Designing a minibinder against a cyclic nucleotide-binding domain

The site on this gammaproteobacterial cyclic nucleotide-binding domain-containing protein poses a mixed chemical problem. Its helices expose aromatic rings beside amides and acids, so a binder must cover greasy surface without stranding polar groups. All structures and binding outcomes here are computed; none is measured.

Target sequence: MTLQELFEEYAALKQYRPGEIIFKAGEAGIEMYLIQSGEVEIHNGKNLIRTLKPGDLFGEMALIGNEPRSATAIAKTHCNLIPVDENRFLFLVRQNPYFSLYVMEILATRLRSHV

Starting binder, 94 residues: SREERHARLFERVKELLRSPPGKEEAEELISLFFEIMYLRRRGEIPPEAVDELLADIAEEFGGDPEIAEILKTPDRNAALLKLAALYVRRAEEQ

Folding the sequences together gives this model.
């Protein structure tokens, strides 16, 4: 992977309209998402589990755990999402060590809120 | 001090925004925004400090129509991430 290819991936956004499904529970996936703008709902079946805002991340279990999507993600508003696959994750960590701390703080907070 | 730390971060952000867009400048800007967002989550940078940074950017860079449009974004994290994306795009257009 060249620096140009990785650099262009920073700018690659996926856009969703309100109500569009980003992914469904049980689907295979290779990337997580960082929310640039908009809000995303995470559902387990019919239950709304959480609403995510800009700066939040989701879909991490497919990237980190190599598991099918554990929930359904739906755009609540118009969303711009930054897709992060394994190569981009490793590049971001290498270039931006605070990215790794930021991701870990989000995940740690979610774990603590369960208890 | 926390105040000295985030003042240095904020001044560096503004320095990079004054610079011509480049790959290294865009990468540093992204890094600073993740540092700011991380420190906000830890409670080390209060939200009003980021509001002041965004206001400083609006005052100094409001003549740039793309920056001015981004600064209408109400969410602080969204504004920072959009600024980073703008500078990545500008660096690619060089």
């Amino acid at each position: 992977m060249t620096l140009q290819e990785l650099f262009e991936e920073y700018a690659a956004l996926k856009q969703y309209r309100p109500g569009e499904i980003i992914f469904k529970a049980g689907e295979a996936g290779i990337e997580m998402y960082l929310i640039q703008s908009g809000e995303v709902e995470i559902h387990n079946g019919k239950n709304l589990i959480r609403t995510l805002k800009p700066g939040d991340l989701f879909g991490e279990m497919a990237l980190i755990g190599n598991e099918p999507r554990s929930a359904t993600a739906i755009a609540k508003t118009h969303c711009n999402l930054i897709p992060v696959d394994e190569n981009r994750f490793l590049f971001l960590v290498r270039q931006n060590p605070y990215f790794s701390l930021y991701v870990m703080e989000i995940l740690a907070t979610r774990l603590r809120s369960h208890v | 001090s926390r105040e000295e730390r985030h003042a240095r971060l904020f001044e560096r952000v503004k320095e990079l925004l004054r610079s011509p867009p480049g790959k290294e400048e865009a990468e540093e800007l992204i890094s600073l925004f993740f540092e700011i967002m991380y420190l906000r989550r830890r409670g080390e940078i209060p939200p009003e400090a980021v509001d002041e940074l965004l206001a400083d950017i609006a005052e100094e860079f409001g003549g740039d129509p793309e920056i001015a449009e981004i600064l209408k974004t109400p969410d602080r994290n969204a504004a920072l991430l959009k600024l980073a994306a703008l500078y990545v795009r500008r660096a690619e257009e060089q």

The starting design meets the site mainly with its second and fifth helices and is the first running best. Every swap is in the binder, and each mutant is built on and compared with the running best.

1. S31Q and E35F alter helix 2, where Ser31 hydrogen-bonds through its backbone to target Asn96 and Glu35 lies against target Tyr98. If they are made, binding is likely to be far poorer. No reliable bound arrangement emerges, and either larger side chain could be crowding the site.

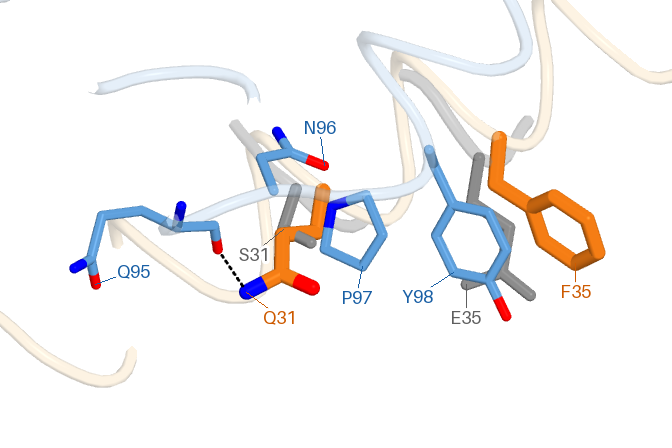
S31Q and E35F near target Asn96 and Tyr98, with old side chains gray, new ones orange and target residues blue. Here and below, any dashes link polar atoms that lie close in one sampled model; a bond that most other predictions lack is treated as absent in the text.

2. A78N and E92L alter helix 5. Ala78 rests against target Ser37 and Pro54, while Glu92 meets target Phe7 and hydrogen-bonds to the Glu8 backbone. Predicted binding goes down sharply. The complex cannot be modelled with confidence; asparagine may be too large for alanine's niche.

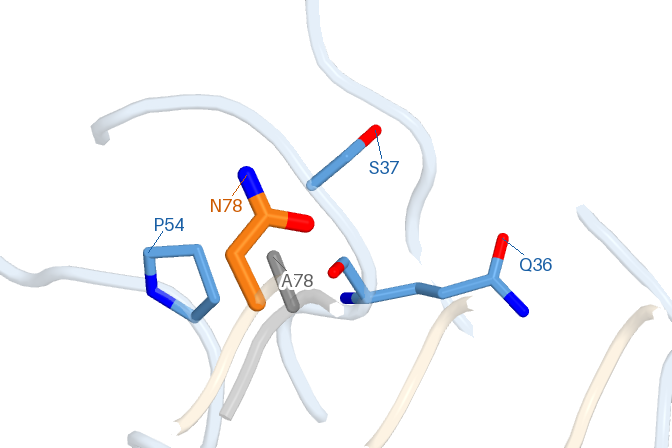
A78N beside target Gln36, Ser37 and Pro54.

3. E27T and S31N replace Glu27, which grazes target Phe91, Gln95 and Asn96, and Ser31, beside target Asn96. Predicted binding after these swaps: improved. Thr27 settles against target Gln95, Asn31 hydrogen-bonds to the target's Tyr98 backbone, and binder Glu35 gains a hydrogen bond to Tyr98. Short polar groups seem to suit this patch, and the pair enters the running best.

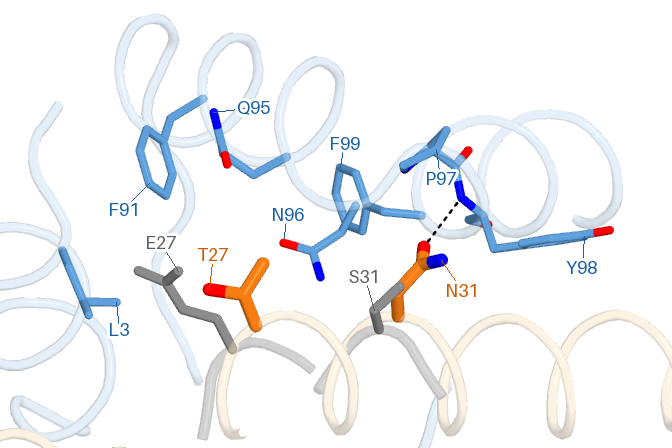
S31N and E27T with target Gln95, Asn96 and Tyr98.

4. E35I and A85F replace Glu35, hydrogen-bonded to target Tyr98, and Ala85, which skims target Gln36. Binding-wise, the mutant is predicted to be badly impaired. Phe85 reaches target Tyr10, Leu13 and Ile82, but Ile35 touches Tyr98 without a hydrogen bond, and binder Asn31 loses its bond to that residue's backbone. The added greasy contact apparently cannot repay the polar losses.

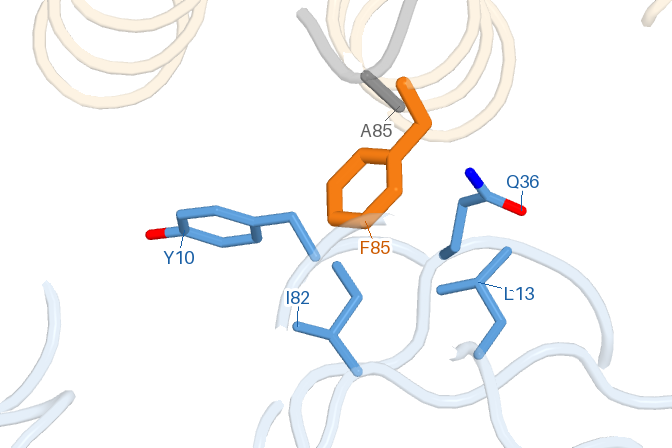
A85F among target Tyr10, Leu13, Gln36 and Ile82.

5. R5Y and N31I replace Arg5 of helix 1, which hydrogen-bonds to target Tyr98 in the starting design, and Asn31, bonded to the Tyr98 backbone. Once they are in, the binder is expected to bind much more loosely. Its placement becomes uncertain, perhaps because isoleucine lacks asparagine's hydrogen-bonding amide.

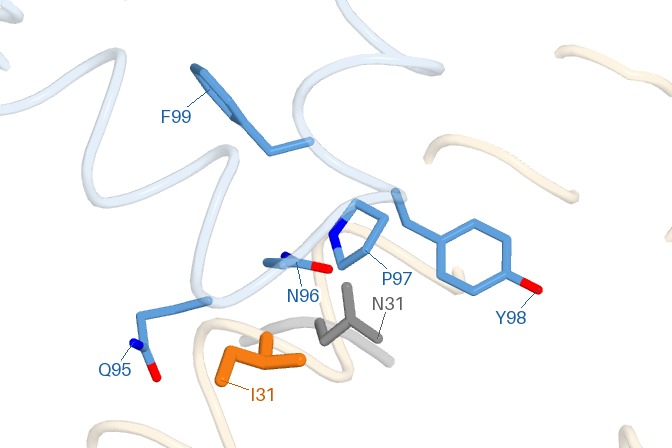
N31I near target Asn96, Pro97 and Tyr98.

6. K23P, R41K, N77V and K82F come together. Lys23 has no lasting target contact, Arg41 forms a salt bridge with target Glu105, Asn77 hydrogen-bonds to the target's Pro54 backbone, and Lys82 lies against target Gln36. In this mutant, interaction is predicted to be strongly disfavoured. No dependable complex results. Lysine keeps arginine's charge but not its reach, and valine lacks asparagine's amide, though no swap can be singled out.

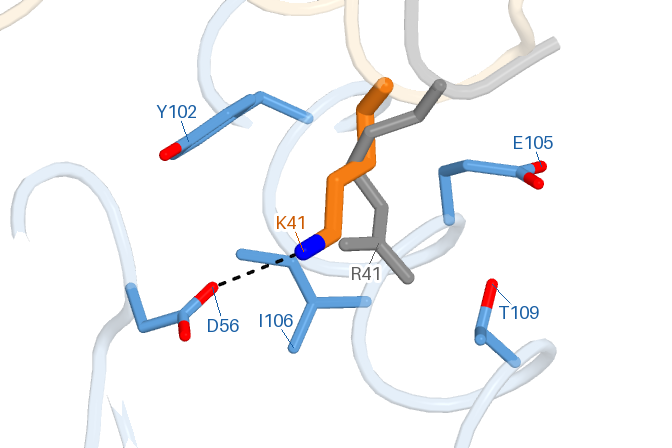
R41K facing target Tyr102, Glu105, Ile106 and Thr109.

7. N31F and A84L replace Asn31, nestled against target Asn96 and Tyr98, and Ala84, which has no regular partner. If they are made, binding is likely to be much poorer. Phe31 touches target Asn96, Pro97 and Tyr98, and Leu84 reaches target Tyr10. However, the hydrogen bonds from binder positions 31 and 35 to Tyr98 disappear, which probably outweighs those contacts.

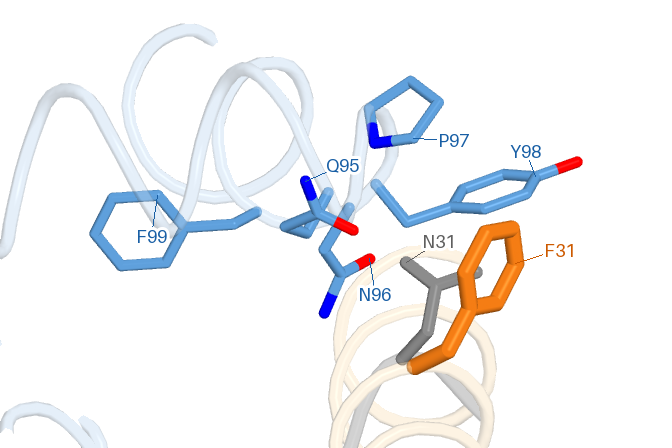
N31F beside target Asn96, Pro97 and Tyr98.

8. E35Q and E92L replace Glu35, hydrogen-bonded to target Tyr98, and Glu92, now only brushing target Phe7 and Glu8. Predicted binding goes up. Gln35 keeps the hydrogen bond, Leu92 lies against Phe7 and Glu8, and binder Lys23 engages target Gln4 and Phe7. Leucine plausibly suits the ring and removes a negative charge beside Glu8. Both swaps are carried forward, casting suspicion on A78N in mutant 2, although the background differs.

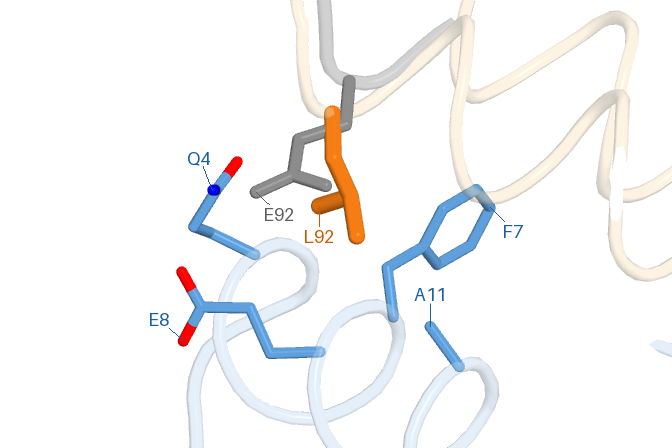
E92L with target Gln4, Phe7, Glu8 and Ala11.

9. Y38I and V88I replace Tyr38, which spans target Tyr98, Leu101, Tyr102 and Glu105, and Val88, against target Phe7 and Tyr10. Predicted binding after these swaps: greatly reduced. The binder finds no convincing position, possibly because isoleucine cannot cover the surface that tyrosine's broad ring does.

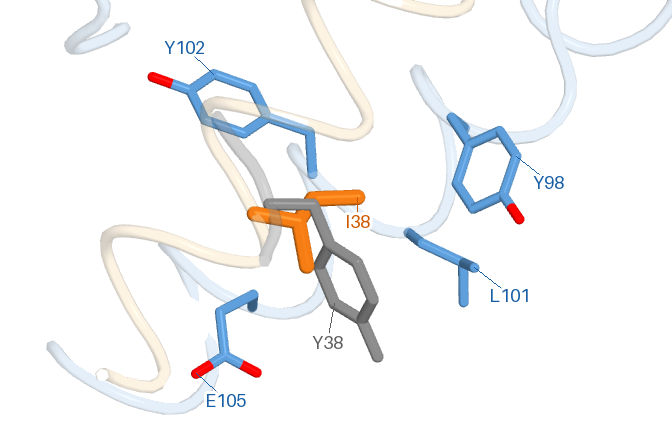
Y38I facing target Tyr98, Leu101, Tyr102 and Glu105.

10. N31P, Q35F, Y38E and L81R replace Asn31, Gln35 and Tyr38, all touching target Tyr98, and Leu81, against target Gln36. Binding-wise, the mutant is expected to be severely impaired. No trustworthy complex forms. Proline may distort helix 2, and Glu38 would bring like charge toward target Glu105.

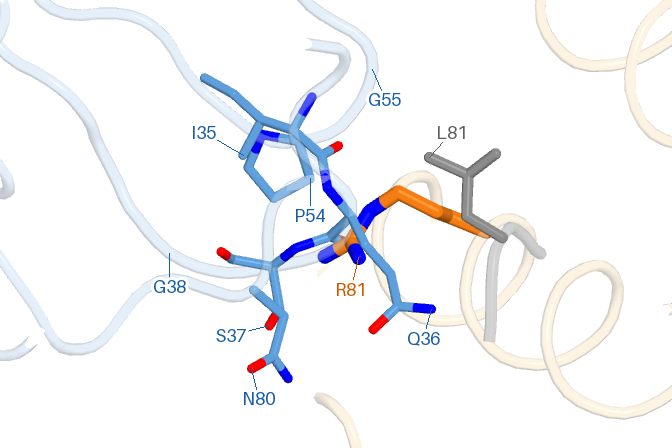
L81R near target Gln36, Ser37 and Pro54, with the mutant laid onto the earlier design's pose.

11. N31M and L81S replace Asn31, hydrogen-bonded to target Asn96 and Tyr98, and Leu81, which covers target Gln36. With both in place, the binder is predicted to hold far more loosely. Its position is unresolved. Methionine lacks the amide and serine offers little cover, so either could be responsible.

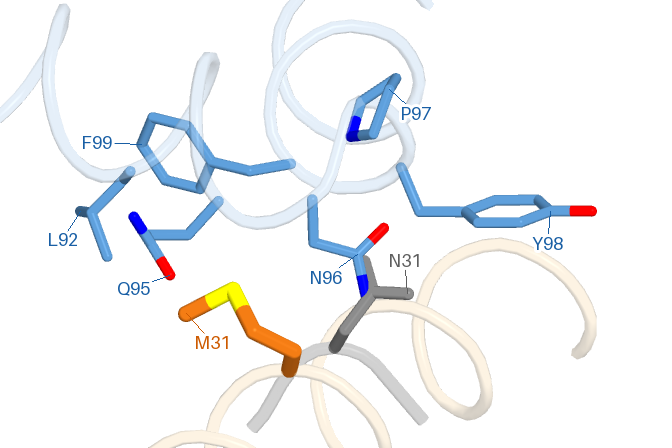
N31M near target Asn96, Tyr98 and Phe99.

12. R41F and A78L replace Arg41, which meets target Tyr102, Glu105 and Ile106, and Ala78, beside target Pro54. Here the modelled interaction is heavily disfavoured. The binder docks differently, with Phe41 on target Pro97 and Leu101 and Leu78 on target Phe89. Losing the salt bridge while enlarging position 78 may undo the original fit.

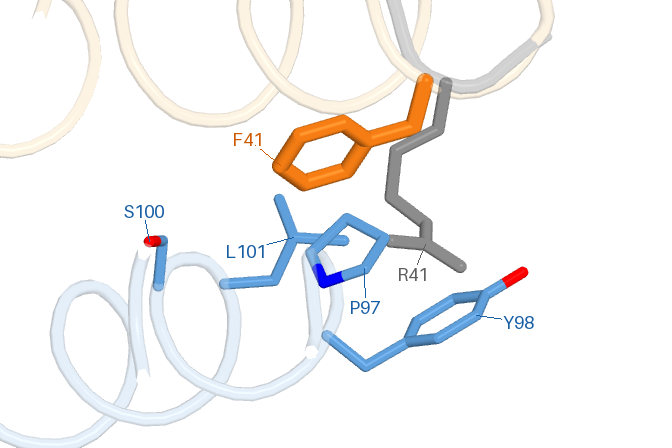
R41F with target Pro97 and Leu101, the old binder laid onto the new pose.

13. H6N, L32A, T73E and V88Q replace His6, Leu32 and Thr73, none in steady contact with the target, and Val88, against target Phe7 and Tyr10. If they are made, binding is likely to be better. Gln88 keeps those neighbours, adds target Ala11 and hydrogen-bonds to the Phe7 backbone. Asn6 and Ala32 stay clear, while Glu73 grazes target Ser37. Glutamine's reach and amide are the likeliest explanation, though untested alone. All four join the running best.

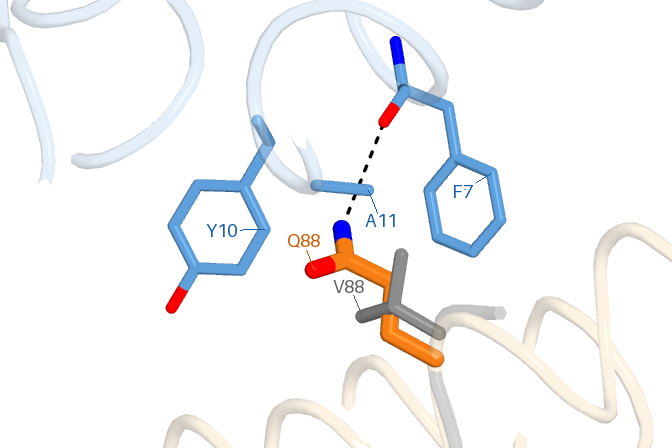
V88Q with target Phe7, Tyr10 and Ala11.

14. I30V, Q35V, R42F and E73D come together. Ile30 touches target Tyr10 and Asn96, Gln35 hydrogen-bonds to target Tyr98, and Arg42 and Glu73 skim target Glu105 and Ser37, respectively. Predicted binding drops steeply. Val30 only brushes Asn96, Val35 meets Tyr98 without bonding, and Phe42 and Asp73 find no steady partner. Binder Asn31 also loses Tyr98, suggesting that the shorter side chains loosen this whole patch.

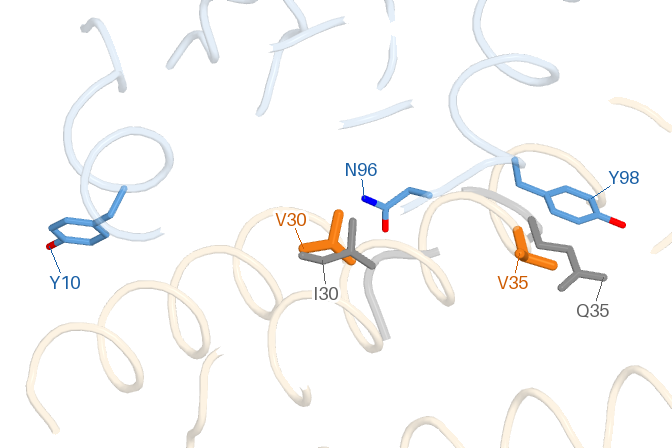
I30V and Q35V with target Tyr10, Asn96 and Tyr98.

15. T27D, R41Q, Q88G and A91M replace Thr27, against target Gln95; Arg41, bonded to target Glu105 and Thr109; and Gln88 and Ala91, both on target Phe7. Expected binding after these swaps: much reduced. Met91 retains Phe7, but Asp27 makes only glancing contact and Gly88 loses its hold. Gln41 still touches target Glu105 and Ile106, without the salt bridge or the Thr109 bond. Weakening both helices probably explains the fall.

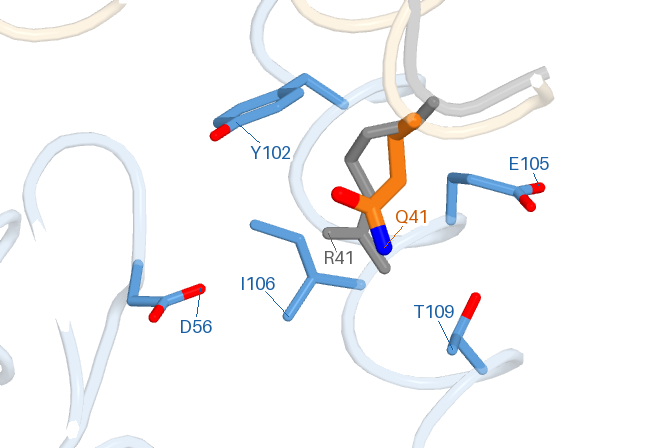
R41Q facing target Glu105, Ile106 and Thr109.

16. I30M, N77Q, L81S and K82T replace Ile30, against target Tyr10 and Asn96; Asn77, bonded to the target's Pro54 backbone; and Leu81 and Lys82, both on target Gln36. Binding-wise, the mutant is predicted to be greatly impaired. The binder shifts: Met30 keeps only Asn96, Gln77 loses the hydrogen bond, Ser81 scarcely reaches Gln36, and Thr82 moves to target Leu3 and Phe7. The original side chains seem to hold helix 5 in register.

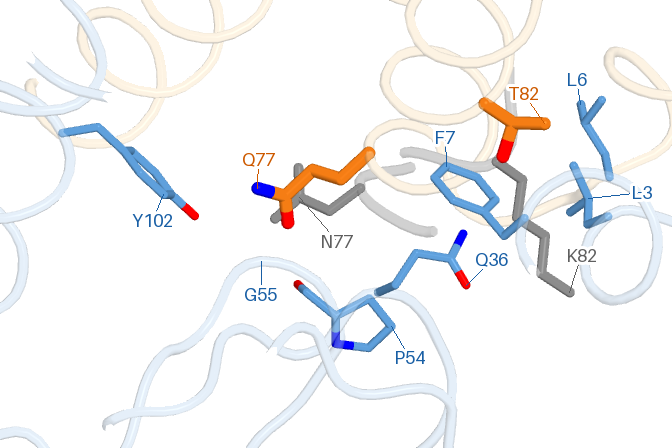
K82T and N77Q with target Leu3, Phe7, Gln36 and Pro54.

17. N31V, Y38M, R41W and L92M replace Asn31 and Tyr38, both on target Tyr98; Arg41, paired with target Glu105; and Leu92, against target Phe7 and Glu8. Once they are in, the binder is expected to bind far more weakly. No credible complex appears, plausibly because helix 2 loses an amide, the tyrosine and a charge together.

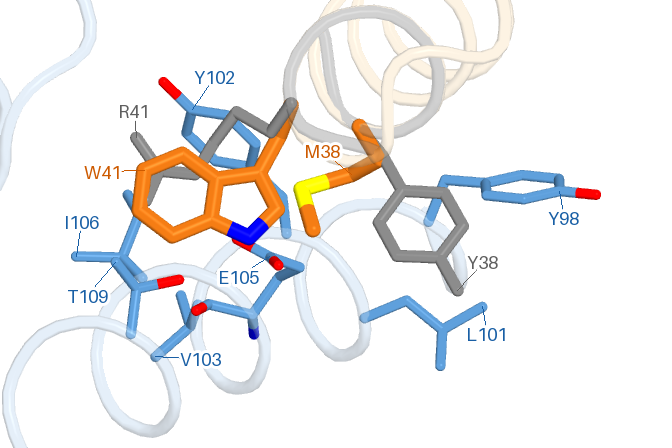
R41W and Y38M near target Tyr98, Tyr102 and Glu105, with the mutant laid onto the earlier design's pose.

The best design overall is mutant 13, carrying H6N, E27T, S31N, L32A, E35Q, T73E, V88Q and E92L. Its interface is confidently modelled, and its predicted binding is far better than the starting design's.

Final binder: SREERNARLFERVKELLRSPPGKEEATELINAFFQIMYLRRRGEIPPEAVDELLADIAEEFGGDPEIAEILKEPDRNAALLKLAALYQRRALEQ

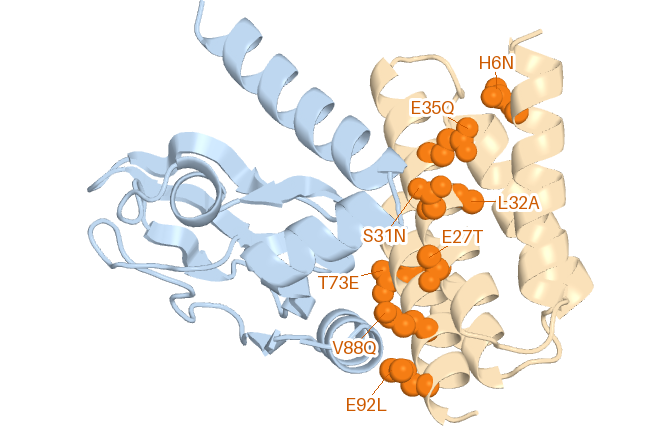
The whole final complex, target pale blue and binder pale orange, with side chains that differ from the start as orange spheres.

Since swaps always come in groups, preferences at single positions are inferences. On binder helix 2, the predictions favor short polar residues at 27 and 31, with Asn31 bonding to the target's Tyr98 backbone, and a hydrogen-bonding partner for Tyr98 at 35. Binder Ile30, Phe34, Met37 and Tyr38 cover the target's tyrosines, although 34 and 37 are never varied. Binder Arg41 supplies the long, positive side chain that reaches target Glu105 and Thr109.

On binder helix 5, they favor Asn77 and a small Ala78 at target Pro54, Leu81 and Lys82 over target Gln36, and Gln88 and Leu92 around target Phe7. They argue against hydrophobic residues at binder positions 31 and 35, replacing Tyr38 or Arg41, enlarging Ala78, and trading hydrogen bonds for extra greasy contact.